Researcher: The target is an HPr-rel-A system PqqD family protein from Pseudomonadota: MALPRFSALPASALKRVSLGGLEAIYHVPSGITHLLAEPVPDLLDALAQLPPGESVTPAQVLALVAERFDIVGDEPGEAPEAVVAERLAELGALGLVVIARDA

The starting nanobody is: EVQLVESGGGLVQPGGSLRLSCTTSTSLDDLYSLGWYRQAPGKQRELVASIRFGRPPKYADSMKGRFTISRDNARNTVFLEMNNLTTEDTAVYYCNAKRAVGYGFKPLYWGQGTQVTVSS

Predicted complex (target, then binder):
Amino acid sequence: MALPRFSALPASALKRVSLGGLEAIYHVPSGITHLLAEPVPDLLDALAQLPPGESVTPAQVLALVAERFDIVGDEPGEAPEAVVAERLAELGALGLVVIARDA
Amino acid sequence: EVQLVESGGGLVQPGGSLRLSCTTSTSLDDLYSLGWYRQAPGKQRELVASIRFGRPPKYADSMKGRFTISRDNARNTVFLEMNNLTTEDTAVYYCNAKRAVGYGFKPLYWGQGTQVTVSS
């Protein structure tokens, strides 16, 4: 099974505005605006601070956000990396992050 | 945003006692958990005690019986009563709060810390 990796969209692809408890995220290529709450802005920020073109695993993203979040799965024994992976996969499905897989 | 302010640290002799306080900017009932952590020089931050609504307080094994965590909801304050202190308890003590947001993420909030020094 290939492990997914994630990277930020180009900075020009998203326009982001804080609305207090939510963030409005406009996806320029599709014209769709999303209203998304924590932890989405923090995940996007974590990817955006990486060197352009760099992709990372969910475990690496977990390390980037660990100072700001305690991350606990829904079931006993669920790895925190899996929780992060699910959220990143959801963002990828919305087109808000880039998903890459090893061959 | 949750702001936390610790107080009550200081210098105490071995065998002595201190009471730490942590006041939050929001109702304690709006938080998932509250707790105390400490960090001695050159060591990793470690849990001291935590409290969560509807659950018994949790303590690190080495603090059990000497430390007591409690809360005063009316004053948005969490306390740590520390008794029979030793030099090994010297550290910066941090108040911690967690909020519950969905999907397994719990935002962490930390105070600036209060120094506890146990020295003869």

Modeller: Every structure and binding outcome here is a computed prediction, not an experimental measurement.

Researcher: Numbering each chain sequentially, take K98R+Y103P in the binder's CDR3 loop. Lys98 packs against target Asp70 and forms a salt bridge with it, while Tyr103 makes a backbone hydrogen bond to target Arg87. What happens?

Modeller: Predicted affinity rises, making this the running best. Arg98 keeps the salt bridge, and Pro103 rests against target Asp74. Elsewhere, binder Arg45 and Trp110 engage target Glu67, though binder Arg99 loses its bridge to target Glu38. Proline may stiffen the loop, but either edit could explain the gain.

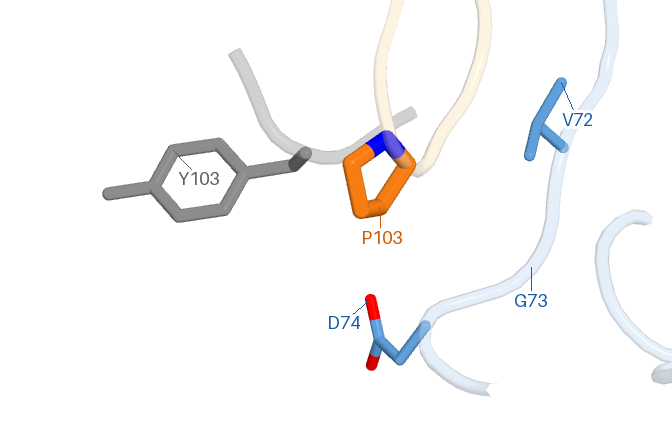
Y103P near target Val72, Gly73 and Asp74, with the old binder laid onto the new pose, the old side chain gray, the new orange and target residues blue. The close-ups each come from a single predicted structure, whose polar contacts are dashed; a bond that most other predictions lack is treated as absent in the text.

Researcher: What about G102L+L108E? Gly102 only grazes target Val72. Leu108 shares a backbone hydrogen bond with target Arg68 and packs against Arg68, Phe69 and Asp70.

Modeller: That mutant is far inferior by the score, with no reliable placement on the target. Glutamate might be repelled by target Asp70, or leucine might crowd the loop.

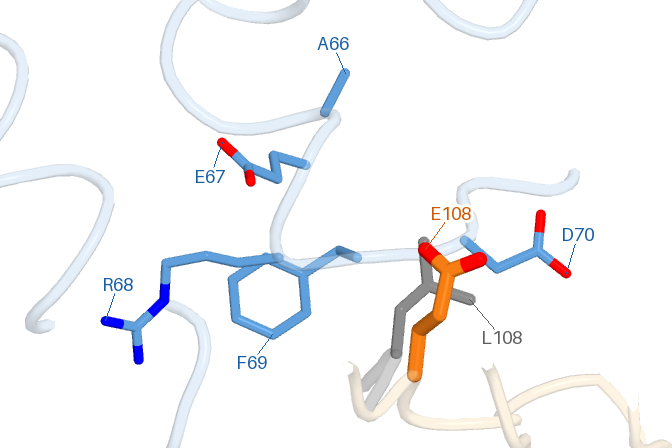
L108E laid onto the earlier pose, beside target Arg68, Phe69 and Asp70.

Researcher: And P107R? Pro107 makes only faint contact with target Glu38, Arg68 and Phe69.

Modeller: It comes out ahead in the prediction and becomes the running best. Arg107 forms salt bridges with target Glu38 and Asp42 and lies against Phe69. Binder Arg99 regains its bridge too, although a few contacts elsewhere go. A long, positive side chain probably suits this acidic patch, which proline cannot pair with.

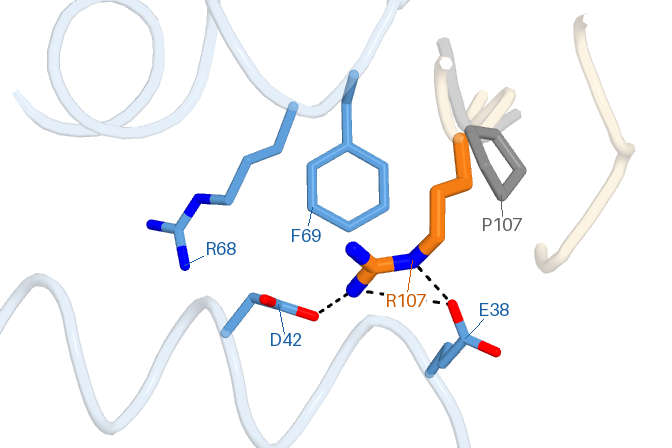
P107R with target Glu38, Asp42, Arg68 and Phe69.

Researcher: How does V101P+L108K fare? Val101 now sits against target Glu38 and Phe69, and Leu108 lies along target residues 68 to 70.

Modeller: Predicted affinity falls sharply. Lys108 keeps leucine's contacts, adding a salt bridge to target Asp70 and a hydrogen bond to the Ala66 backbone, while Pro101 loses Phe69. Proline may distort the loop, but the contacts don't readily explain so large a drop.

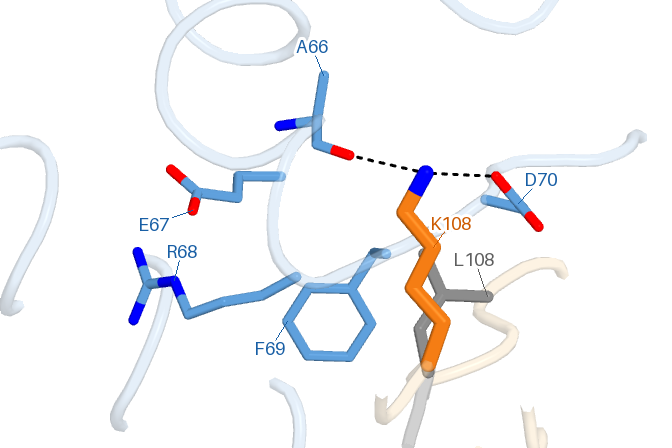
L108K with target Ala66, Arg68, Phe69 and Asp70.

Researcher: Consider R98N+F105R. Arg98 pairs with target Asp70, and Phe105 nestles among target Pro39, Leu43, Phe69, Ile71, Val83 and Arg87.

Modeller: The pair is computed to be highly unfavorable, and no dependable binding geometry emerges. Asparagine removes a charge that complements Asp70, while arginine brings one to a largely hydrophobic pocket. Either could be costly.

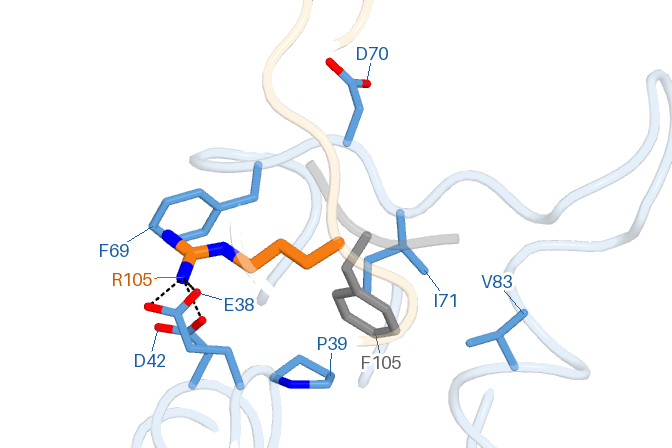
F105R with target residues including Pro39, Phe69, Ile71 and Val83.

Researcher: What does R99W do? Arg99 has a salt bridge to target Glu38.

Modeller: The mutant comes out behind in the prediction. Trp99 finds no lasting contact with the target, which suggests that charge is more useful here than aromatic bulk.

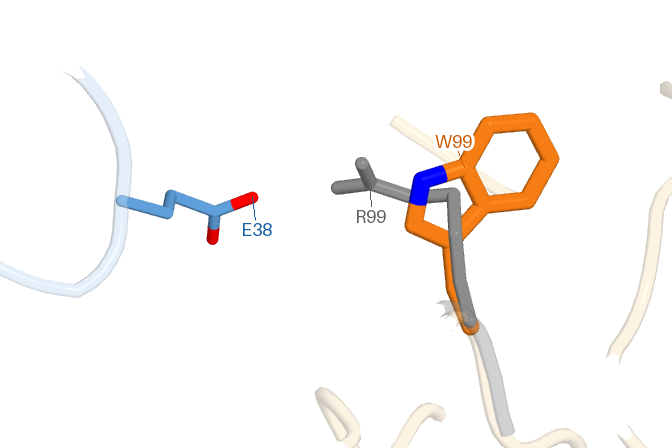
R99W with target Glu38.

Researcher: Take F105I+K106L. Phe105 occupies that hydrophobic pocket, and Lys106 hydrogen-bonds to target Asp70, backbone to backbone.

Modeller: By the score, it is much inferior to the running best. Ile105 retains target Pro39, Phe69, Ile71 and Val83 but loses Leu43 and Arg87. Leu106 keeps the backbone bond and leans on Asp70. Poorer pocket filling and the lost positive charge are both plausible causes.

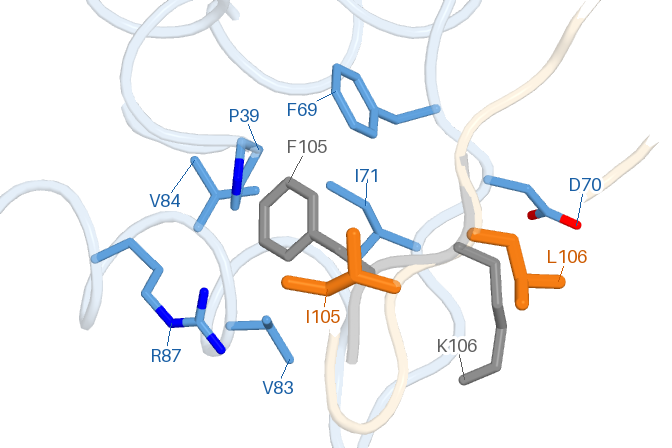
F105I+K106L with target residues including Phe69, Asp70, Ile71 and Arg87.

Researcher: And G104I+L108F? Gly104 bonds to the backbone of target Val72, and Leu108 to that of target Arg68, while also packing along residues 68 to 70.

Modeller: Predicted affinity falls steeply, and the binder's position becomes uncertain. Both residues pair with the edge of a target strand, so added bulk at either might disrupt that alignment.

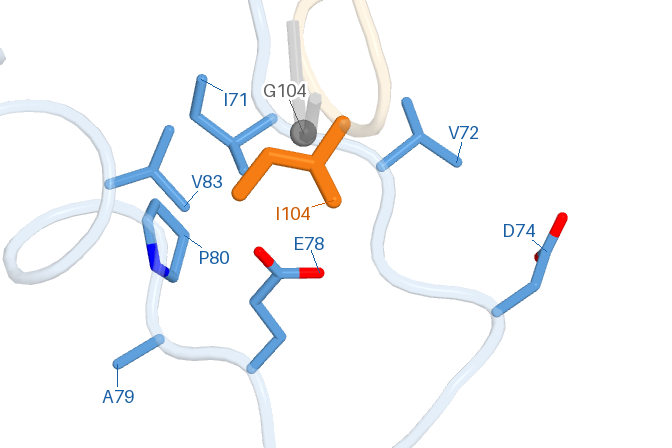
G104I with target residues including Ile71, Val72, Asp74 and Val83.

Researcher: What about R99I+R107Q? Both arginines form salt bridges with target Glu38, and Arg107 also reaches target Asp42 and Phe69.

Modeller: This comes out far behind in the prediction, without a trustworthy model of the complex. Both replacements are neutral, so the acidic patch presumably loses its partners.

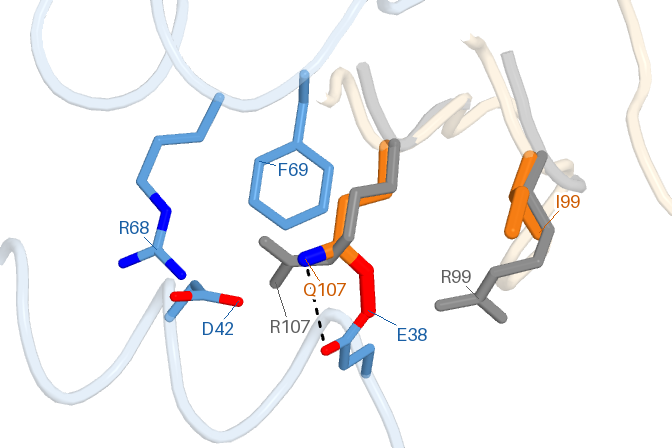
R99I+R107Q with target Glu38, Asp42, Arg68 and Phe69.

Researcher: How about R98T+G104A, where Arg98 bridges to target Asp70 and Gly104 bonds to the target's Val72 backbone?

Modeller: It is computed to be strongly unfavorable. Thr98 has no consistent target contact. Ala104 keeps the backbone bond and touches target Val83, while binder Phe105 slips off target Leu43. The missing salt bridge is a likely cause, though alanine could also strain the loop.

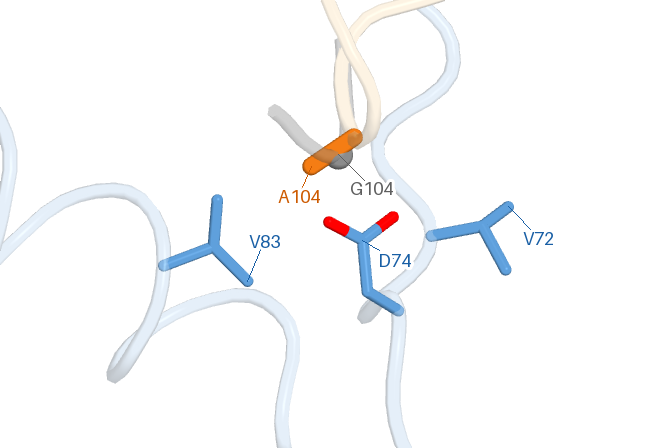
G104A with target Val72, Asp74 and Val83.

Researcher: Consider V101Y+G102F. Val101 touches target Glu38 and Phe69, while Gly102 has no regular partner in the running best.

Modeller: Predicted affinity falls a long way. Yet Tyr101 packs against target Glu38, Pro39, Val65 and Ile71 and hydrogen-bonds to Asp42, and Phe102 reaches target Pro39, Leu43, Val83 and Val84. Meanwhile, binder Arg99 loses its salt bridge and binder Phe105 loses Leu43. The new rings may be competing with residues that already serve the interface well.

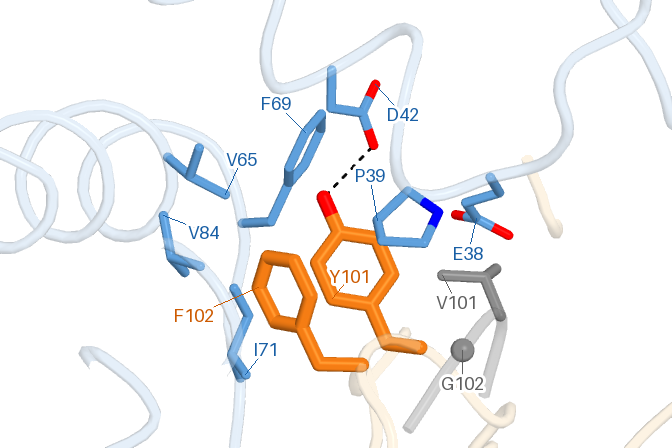
V101Y+G102F with target residues including Glu38, Pro39, Asp42 and Val84.

Researcher: What happens with F105Y+L108Q? Phe105 sits in the pocket around target Ile71 and Val83, and Leu108 against target residues 68 to 70.

Modeller: The mutant is far inferior by the score, and no convincing docked arrangement appears. Both edits add polar groups where nonpolar side chains packed. Burying tyrosine's hydroxyl could be expensive, but its effect can't be separated from glutamine's.

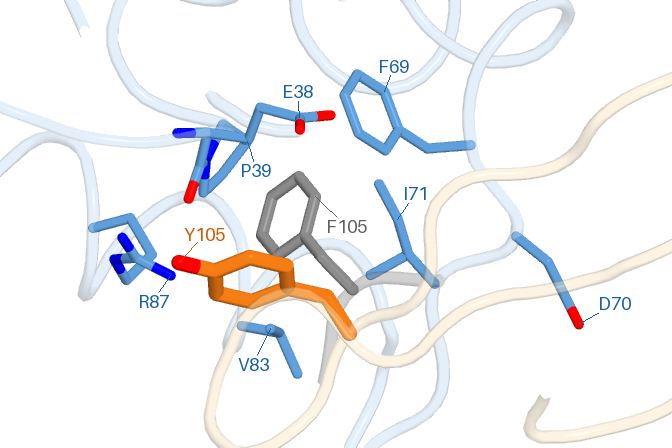
F105Y laid onto the earlier pose, among target residues including Pro39, Phe69, Ile71 and Val83.

Researcher: And F105I alone, with Phe105 starting from the same pocket contacts?

Modeller: It comes out well behind in the prediction. Ile105 again loses target Leu43 and Arg87, and new bonds elsewhere, to target Glu67 and Gly73, don't compensate. This edit is enough for a large loss, so hydrophobicity alone seems insufficient. The pocket probably needs the ring's size and shape.

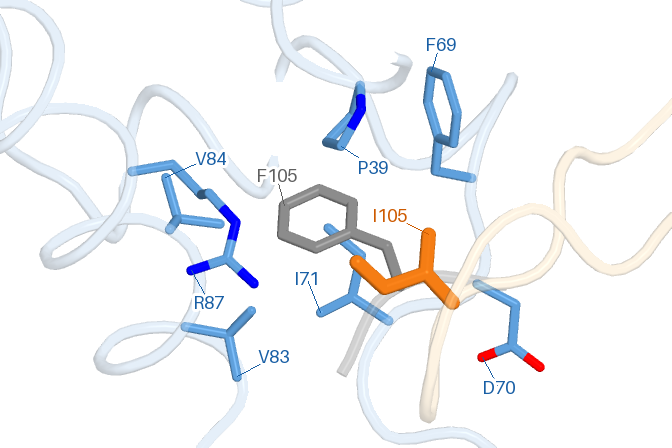
F105I with target residues including Pro39, Phe69, Ile71, Val83 and Arg87.

Researcher: What about R98Y, replacing the arginine that pairs with target Asp70?

Modeller: Predicted affinity falls heavily. Tyr98 touches Asp70 but cannot form a salt bridge, and binder Leu108 loses its packing against target Phe69 and Asp70. The charge pair may help seat the neighboring stretch of the loop, consistent with the asparagine and threonine mutants.

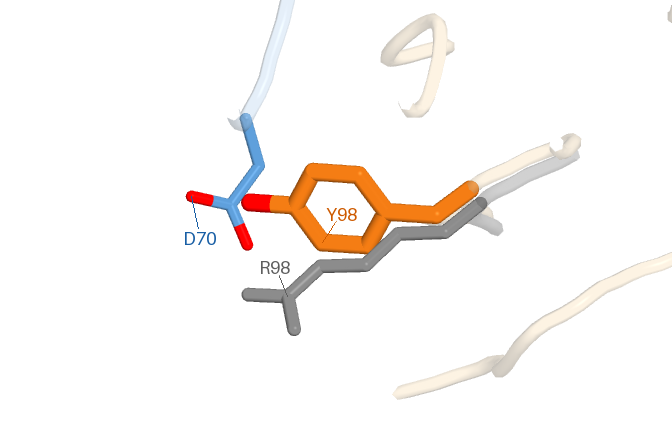
R98Y with target Asp70.

Researcher: Take L108I. Leu108 has its backbone bond to target Arg68 and packs along residues 68 to 70.

Modeller: It is about level by the score, so the running best stays. Ile108 makes the same contacts, suggesting that a similarly sized aliphatic side chain serves equally well.

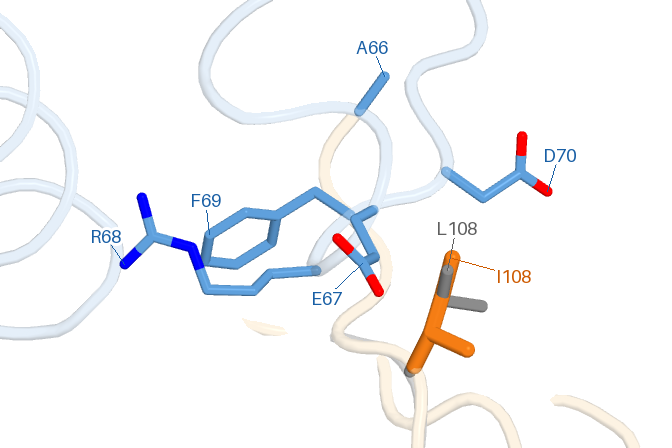
L108I with target Arg68, Phe69 and Asp70.

Researcher: And G102A+K106R? Gly102 has no stable contact, and Lys106 holds target Asp70 only through the backbone.

Modeller: This mutant is superior by the score and becomes the running best. Arg106 keeps the backbone bond and adds a salt bridge to Asp70, while Ala102 just brushes target Glu38, Pro39 and Arg87. Binder Phe105 trades target Leu43 for Val84, and binder Val101 loses target Phe69. The new charge pair may explain the gain, though alanine could also steady the loop.

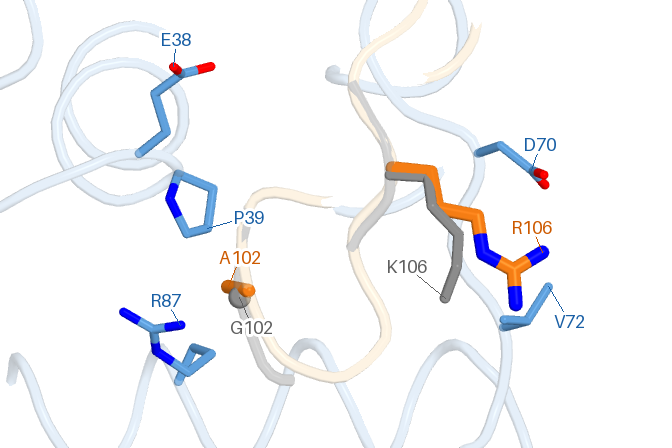
G102A+K106R with target Glu38, Pro39, Asp70, Val72 and Arg87.

Researcher: Which design is best overall?

Modeller: The one carrying K98R+G102A+Y103P+K106R+P107R. It comes out far ahead of the start in the prediction, with moderate confidence in its modelled interface. Its sequence is: EVQLVESGGGLVQPGGSLRLSCTTSTSLDDLYSLGWYRQAPGKQRELVASIRFGRPPKYADSMKGRFTISRDNARNTVFLEMNNLTTEDTAVYYCNARRAVAPGFRRLYWGQGTQVTVSS

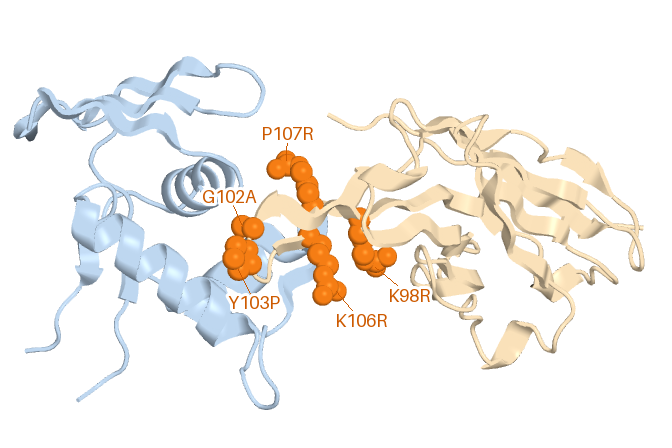
The whole final complex, with the target pale blue, the binder pale orange and side chains that differ from the start as orange spheres.

Researcher: What does this target want from a binder?

Modeller: The predictions favor a CDR3 that pairs with the target's strand edge, through backbone bonds from binder Gly104, Arg106 and Leu108 to target Val72, Asp70 and Arg68. They favor phenylalanine at binder position 105, in the pocket formed by target Pro39, Phe69, Ile71, Val83, Val84 and Arg87.

Around that anchor, they favor positive side chains: binder Arg98 and Arg106 for target Asp70, binder Arg99 for target Glu38, and binder Arg107 for both Glu38 and Asp42. Leucine or isoleucine suits binder position 108, and the best design has valine at 101, alanine at 102, proline at 103 and glycine at 104.

The clearest things to avoid are losing the charge at binder positions 98 or 99 and replacing the ring at 105 with isoleucine. Bulk at 101, 102 or 104 and polar groups at 105 or 108 also look unfavorable, though that evidence comes only from paired edits.